Side-chain edits in a minibinder against YceD

The starting design is a 65-residue, three-helix minibinder modelled against the bacterial large ribosomal RNA subunit accumulation protein YceD. All structures and binding outcomes here are computed, not measured.

Target sequence: MSQPRLIDGLQFARGAETLKGSLDLSRLPRLAEMRCVIQCLSYELRGRTDVQGRCWLQVSGDGALTLECQRCLKPVTFPLAFRAELLLAESEREIEAADDEFDRVLASKAMHVDRLVEDEVILALPMVPRHEQCSDGQGGTKAGKPSPFAELAKLKRIQ

Starting design: SPLLDAMIEIAKERGFDQTPPFKMLVMRFNWLAGDGRRTDPVRERMVKMFEAVAEDFEEQVRANQ

The two are predicted to dock like this:
């Protein structure tokens, strides 16, 4: 197994560094637990700072995922594409105290690139994967209802 | 976590807390949001995952009527 790729998050951002790579399932243990098959995931990690001096990581990637259709139990393949802007936090207190819409991750001198990318893939996975039209003749139902659970996202962490 | 606790309570009340999709959602929540390393945009996306699990269960219930 290849050595893990590590970055010093704040240094990577301040240096405006870029890292490109690819990953397979052998480097994505949490996805392997989900019985997900990944075809060649390509990614890019880009560091930057903004005008206020805040440090960011931009994480993007593309590939394809094969999961089990929840309706017919046969394989279904989804295109995978993601792009995220992560604000680097210097402490857990900073994350807990945040009251804005920024997506924060805790910075360290040895951040695991594979885990950062895997996080975004986990967030992009459908919870209930289904074919548009299964080979057994049944299609999925269109969604369109307002969310009955939108208020759950407003719950704060216990201080 | 107050969010996870609320999700568990709702899932129990509606009868899908022991389903494989809900157990997988709890696992994802713990991997991403439960240790305090990410913030509310992840929590909002986890709520959308919860909605998908609940909707799938409701469809299964209707199909079995």
């Amino acid at each position: 197994m290849s050595q893990p790729r590590l970055i010093d998050g704040l240094q990577f951002a301040r240096g405006a560094e870029t890292l490109k790579g690819s990953l397979d399932l052998s480097r994505l243990p949490r996805l392997a637990e989900m019985r997900c098959v990944i075809q060649c995931l390509s990614y890019e990690l880009r560091g930057r700072t903004d005008v206020q001096g805040r440090c960011w990581l931009q994480v993007s990637g593309d590939g394809a995922l094969t999961l089990e259709c929840q309706r017919c139990l046969k394989p279904v393949t989804f295109p995978l594409a993601f792009r995220a802007e992560l604000l680097l936090a210097e402490s857990e207190r900073e994350i807990e105290a945040a009251d804005d819409e920024f997506d924060r991750v805790l910075a360290s001198k040895a951040m695991h690139v594979d885990r950062l990318v895997e996080d975004e893939v986990i967030l992009a996975l459908p919870m209930v994967p289904r074919h548009e039209q299964c080979s057994d003749g049944q299609g999925g139902t269109k969604a369109g209802k307002p969310s009955p659970f939108a208020e759950l996202a407003k719950l704060k962490r216990i201080q | 976590s107050p969010l996870l606790d609320a999700m568990i309570e709702i899932a129990k009340e509606r009868g899908f807390d022991q389903t494989p999709p809900f157990k997988m959602l709890v696992m994802r929540f713990n991997w991403l949001a439960g240790d305090g390393r990410r913030t509310d945009p992840v929590r909002e996306r986890m709520v959308k995952m919860f909605e998908a699990v609940a909707e799938d269960f409701e469809e299964q219930v209707r199909a079995n009527q």

Binder helices 2 and 3 cover a hydrophobic patch formed by target M34, I122, L123 and M127, with charged residues around its rim. Helices 1 and 3 hold target F149 and L152. Each step edits the incumbent, the best binder so far, and is compared with it.

Is E to I at position 51 worth making?

Prediction: Not for binding; no change is expected. Binder E51 hydrogen-bonds to target S147 and rests against F149. Isoleucine cannot make that bond and meets target L152 instead, so a nonpolar contact may offset the loss. The starting design stays.

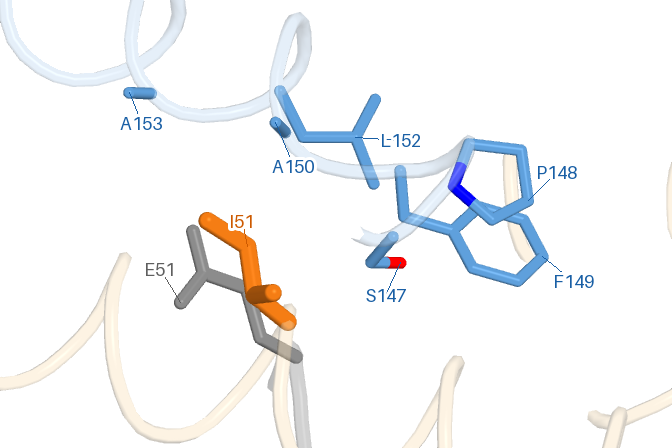
E to I at position 51 near target S147, F149 and L152, with the old side chain gray, the new one orange and target residues blue. Only one of the repeated predictions is pictured each time, with dashes for its possible hydrogen bonds; only those that persist from model to model count as bonds in the text.

How should V to L at position 47 rank against the incumbent?

Prediction: Level with it, so valine stays. Binder V47 touches target L152 and A153, while leucine touches only L152. The extra carbon finds no new partner.

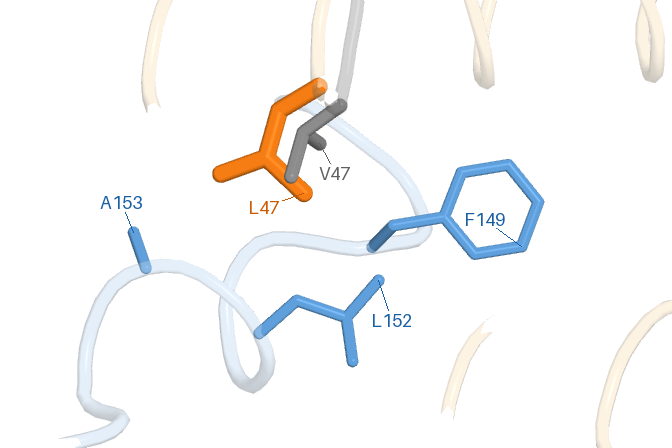
V to L at position 47, with target L152 and A153.

Is M to I at position 49 better, worse or a tie?

Prediction: A tie, and methionine stays. Binder M49 spans target L123 and M127, but the shorter, branched isoleucine reaches only M127. Other binder residues gain and lose contacts around target M127, perhaps evening out the change.

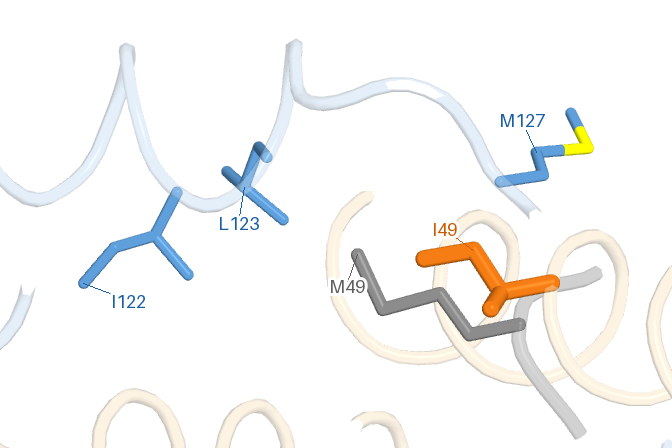
M to I at position 49, with target L123 and M127.

Would L to K at position 32 tighten or loosen the grip?

Prediction: Loosen it, so the edit is dropped. Binder L32, in helix 2, nestles against target D119, I122 and L123. The lysine variant cannot be placed reliably, leaving its contacts unknown. Burying a charge beside hydrophobic side chains probably costs more than the nearby aspartate can repay.

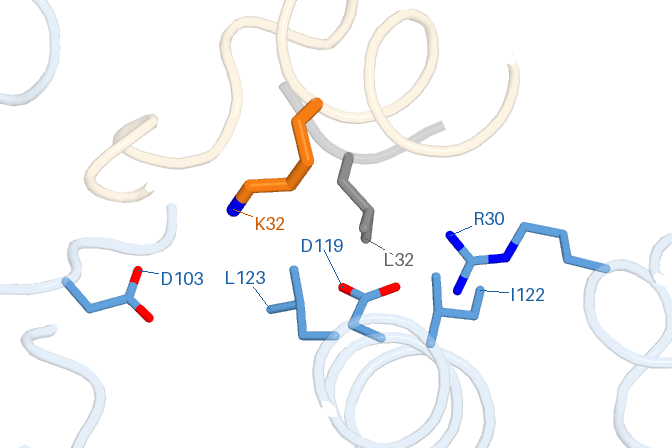
L to K at position 32, with target D119, I122 and L123.

Would W to N at position 31 pay off?

Prediction: Probably not; binding is expected to fall. Binder W31 lies across target R30, E33, M34 and I122, whereas the asparagine variant has no dependable modelled position. A small polar amide presumably cannot replace the broad ring. Tryptophan stays.

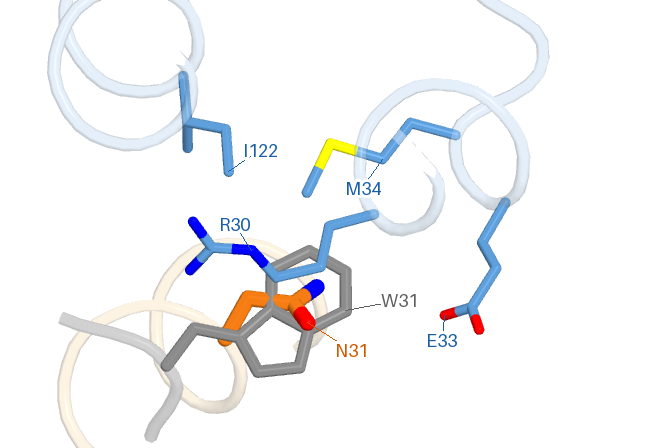
W to N at position 31, with target R30, E33, M34 and I122.

Where does P to L at position 41 rank?

Prediction: Level with the incumbent, which stays. Early in helix 3, binder P41 rests on target F102 and D103. Leucine keeps only D103, suggesting that the F102 contact is dispensable.

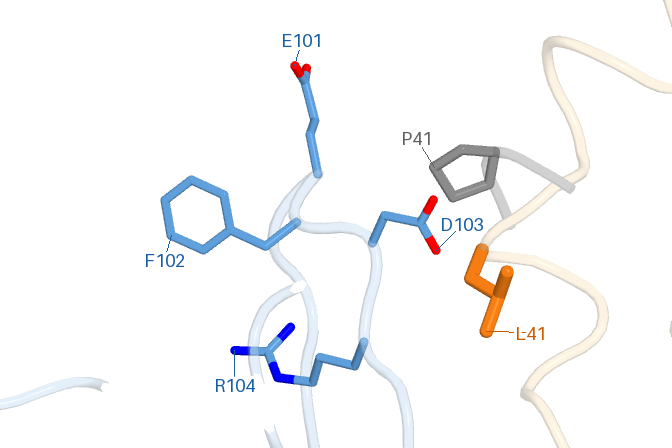
P to L at position 41, with target F102 and D103.

Which label fits M to Y at position 27: better, worse or tie?

Prediction: Tie, so methionine stays. Binder M27 only grazes target E33, and tyrosine finds no lasting partner. A binder loop gains backbone hydrogen bonds to target R104 and L106 while helix 2 loses contacts with target E33 and M34, possibly an even trade.

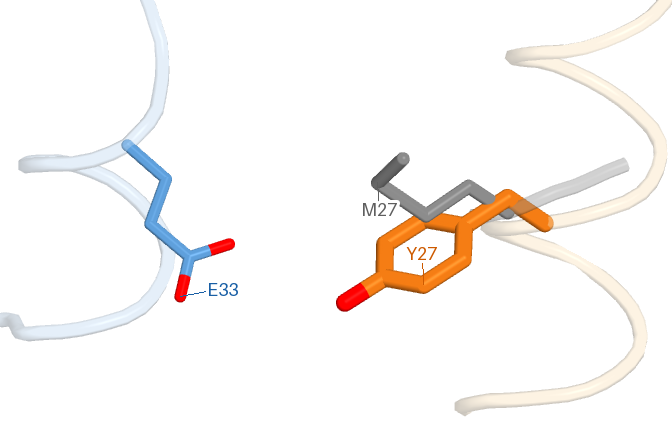
M to Y at position 27, with target E33.

Take L to V at position 25, G to P at position 36 and A to E at position 52 together. Does the grip tighten or loosen?

Prediction: Neither, likely, and the set is not kept. Binder V25 retains leucine's contact with target M127. Binder P36 meets target E92, where glycine brushes I95. Binder E52 replaces alanine's faint contacts with a hydrogen bond to the target M127 backbone. A combined tie can hide opposing effects.

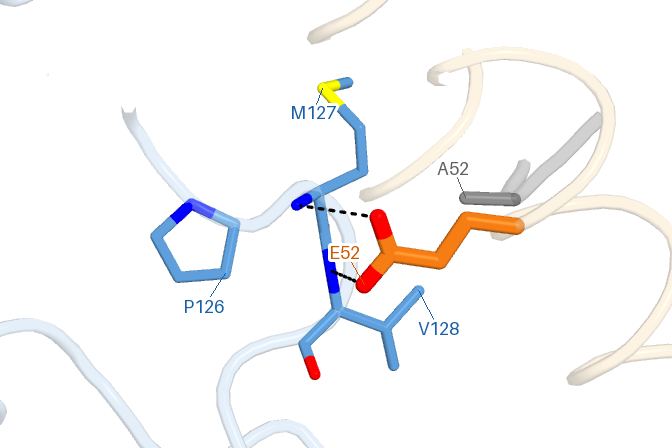
A to E at position 52, with target P126, M127 and V128.

Is A to E at position 52 worthwhile on its own?

Prediction: Probably, yes. A gain in binding is expected, and this variant becomes the incumbent. Binder A52, in helix 3, just brushes target M127 and V128. The longer glutamate lies against M127 and hydrogen-bonds to its backbone, plausibly anchoring the helix. Binder R37 and T39 also pair backbones with target L106 and R104, though helix 2 loses some contacts. The edits at 25 and 36, singly or jointly, apparently mask this benefit.

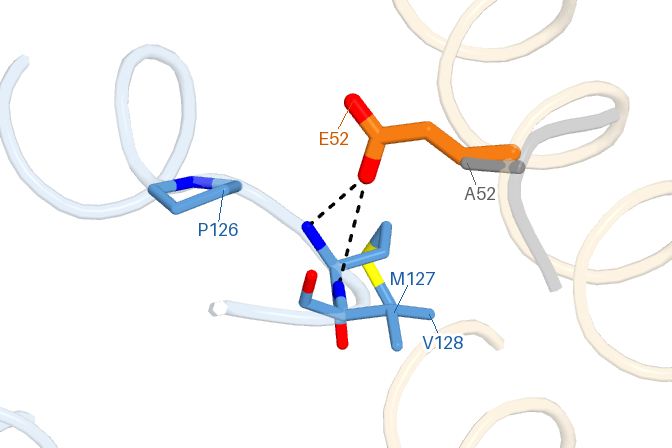
A to E at position 52 alone, with target P126, M127 and V128.

How does M to K at position 27 compare with the incumbent?

Prediction: Level with it, and the edit is not kept. Where methionine skims target E33, lysine forms a salt bridge. Such pairs often yield little net gain because both charges must shed water, which may apply here.

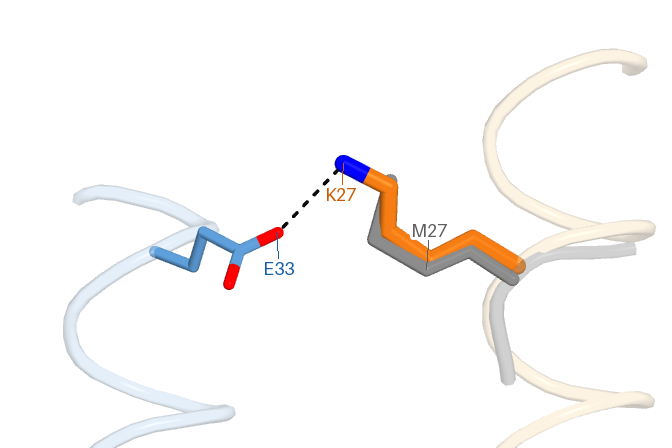
M to K at position 27, with target E33.

Combine G to P at position 36, R to K at position 38 and E to Y at position 59. Better, worse or a tie?

Prediction: Worse, and the set is dropped. In the binder loop, R38 forms salt bridges with target D103, D119 and E120, whereas neither K38 nor P36 holds a partner. The loop's backbone pairing also disappears. Binder Y59 leans on target R71 but gives up glutamate's salt bridges to R71 and R130. Lost polar contacts are a likely cause, though no single edit can be blamed.

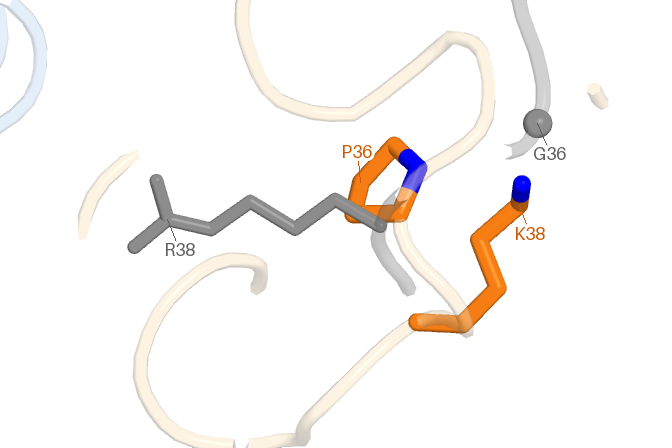
R to K at position 38 and G to P at position 36, with the old binder laid onto the new pose and no target residue near enough to draw.

Would S to W at position 1, L to V at position 3 and E to Y at position 52 together tighten or loosen the grip?

Prediction: Loosen it greatly, so none is kept. Binder W1 reaches target R157 where serine has no partner, and position 3 shifts from target L152 to L155. Binder Y52 merely grazes target M127 and V128, losing glutamate's hydrogen bond. That loss is a plausible contributor, given the earlier benefit of E52, but it is not isolated here.

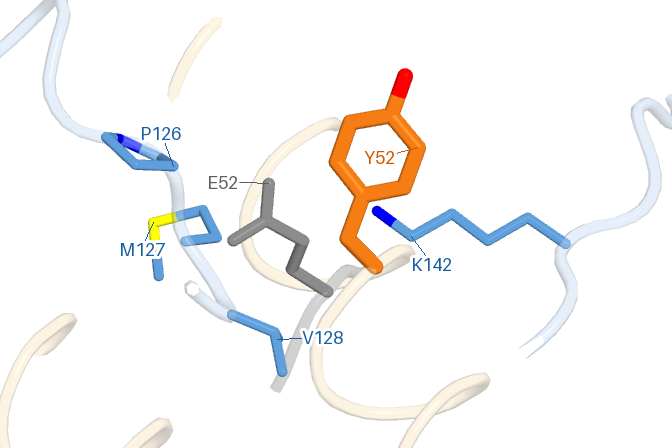
E to Y at position 52, with target P126, M127 and V128.

Is V to E at position 42 worth it?

Prediction: Probably not; weaker binding is expected. In the incumbent, binder V42 sits against target D103. Glutamate touches target L123 but brings its negative charge close to that aspartate, so repulsion is the likely cost. Valine stays.

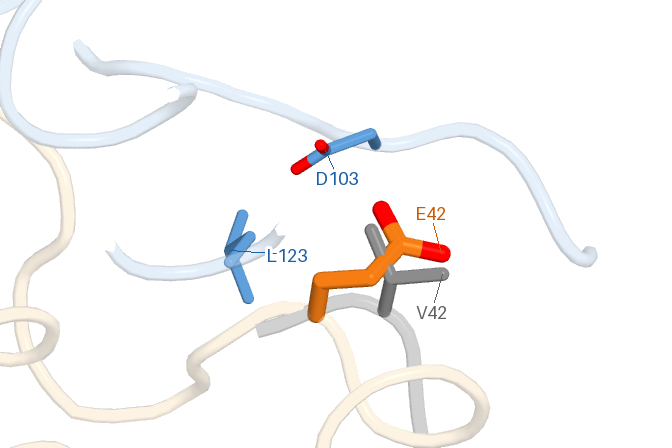
V to E at position 42, with target D103 and L123.

Where does a variant with M to K at position 27, M to F at position 46 and K to D at position 48 rank?

Prediction: Above the incumbent, and all three edits carry forward. Binder K27 again bridges to target E33. In helix 3, F46 skims target L123 as methionine does, and position 48 has no regular partner before or after. Binder L3 regains target L155, and W31 regains E33. Since K27 alone ties, the gain seems to need at least one of the other edits, but the contacts do not show which.

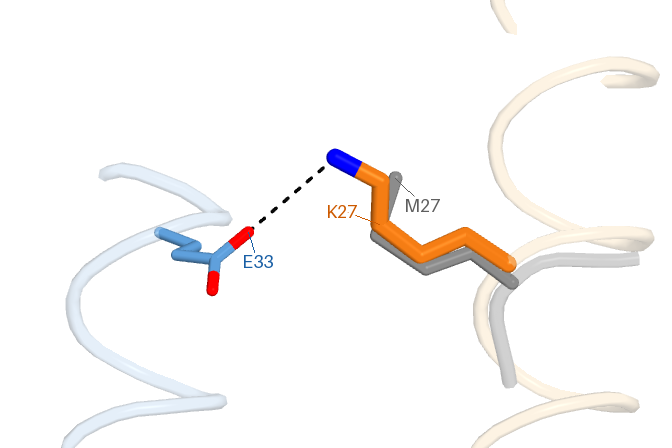
M to K at position 27 in the combined variant, with target E33.

On this incumbent, is E to I at position 51 better, worse or a tie?

Prediction: A tie again, so glutamate stays. Isoleucine trades the hydrogen bond to target S147 and contact with F149 for L152. Binder R43 and E44 also meet target K156, with no evident net benefit.

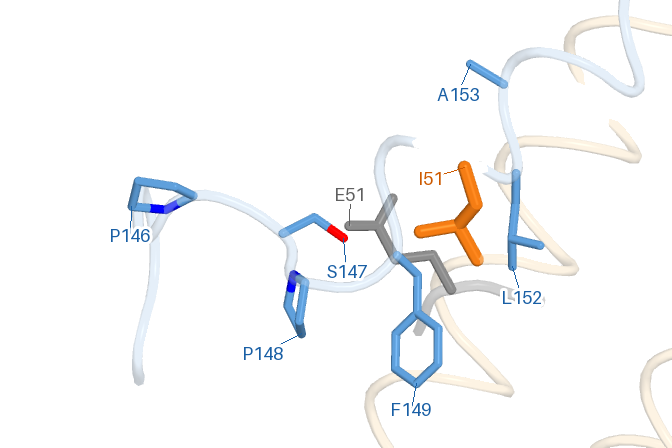
E to I at position 51, with target S147, F149 and L152.

Would R to A at position 38 tighten or loosen the grip?

Prediction: Tighten it greatly, giving a new incumbent. Binder R38 by now makes a backbone hydrogen bond to target R157 instead of its earlier salt bridges. Alanine has no lasting target contact, but binder D35 settles against target R115 and D119, and binder T39 hydrogen-bonds to D103. Removing a bulky charged side chain may let the loop seat better, though these contacts only partly explain so large a gain.

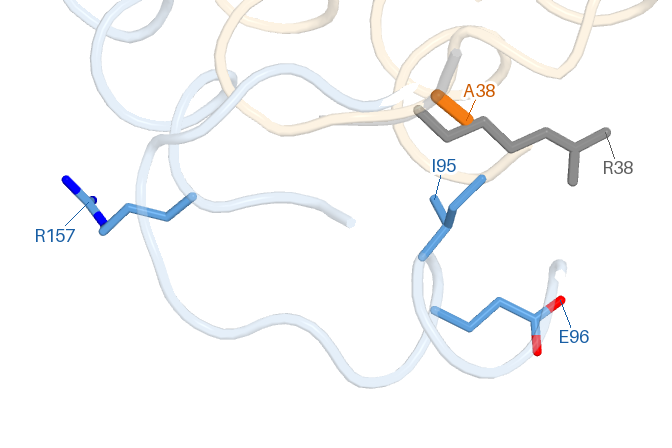
R to A at position 38, with target I95, E96 and R157.

Is W to F at position 31 worth making?

Prediction: Not for binding; no change is expected, and tryptophan stays. Phenylalanine covers the same target residues, R30, E33, M34 and I122, and adds a backbone hydrogen bond to R30. Set beside the asparagine result, this suggests that either aromatic ring supplies enough surface.

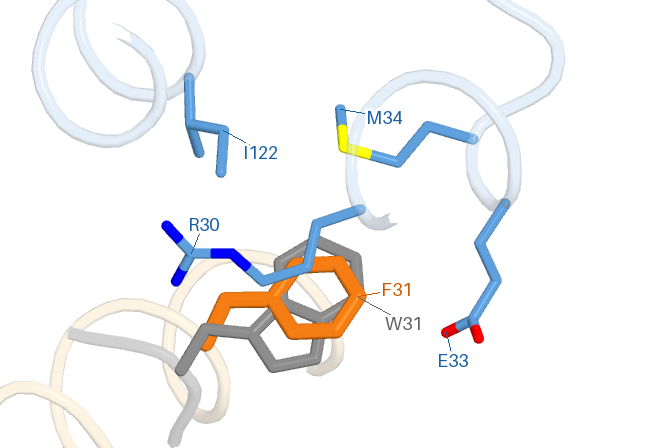
W to F at position 31, with target R30, E33, M34 and I122.

How should P to S at position 2 rank?

Prediction: Level with the incumbent, which stays. At the start of helix 1, binder P2 has no persistent partner, and serine only brushes target L155, R157 and I158. The position seems peripheral.

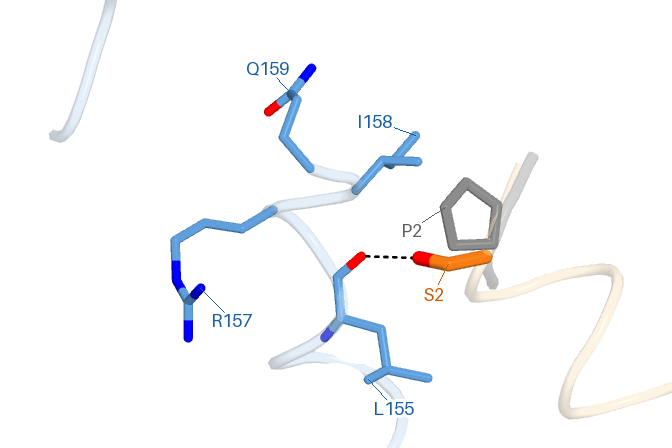
P to S at position 2, with target L155, R157 and I158.

The best design overall carries K27, A38, F46, D48 and E52. It is predicted to bind far better than the start, with a confidently modelled interface.

Final design: SPLLDAMIEIAKERGFDQTPPFKMLVKRFNWLAGDGRATDPVRERFVDMFEEVAEDFEEQVRANQ

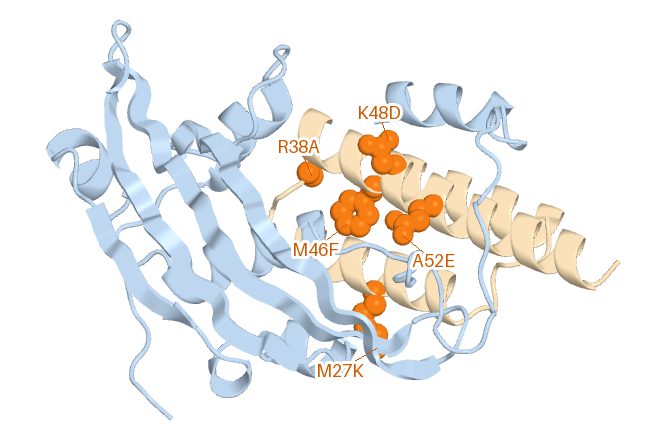
The whole final complex, with the target pale blue, the binder pale orange and side chains that differ from the start as orange spheres.

The predictions favor a nonpolar core over target M34, I122, L123 and M127: an aromatic ring at binder position 31, leucine at 32, valine at 42, and methionine or isoleucine at 49. Binder I10, F50 and A54 cover target F149 and L152, where the edits tried at 47 and 51 change little.

Around that core, they favor glutamate at binder position 52 to bond with the target M127 backbone, and a small alanine at 38. In the final model, binder R37 pairs with target D103, D119 and E120, while binder D56 and E59 pair with target R130. Binder K27, F46 and D48 are supported only as a set. The predictions argue against lysine at 32, a small polar side chain at 31 and a negative charge at 42. Tyrosine at 52 or 59 is also suspect, though each is tried only alongside other edits.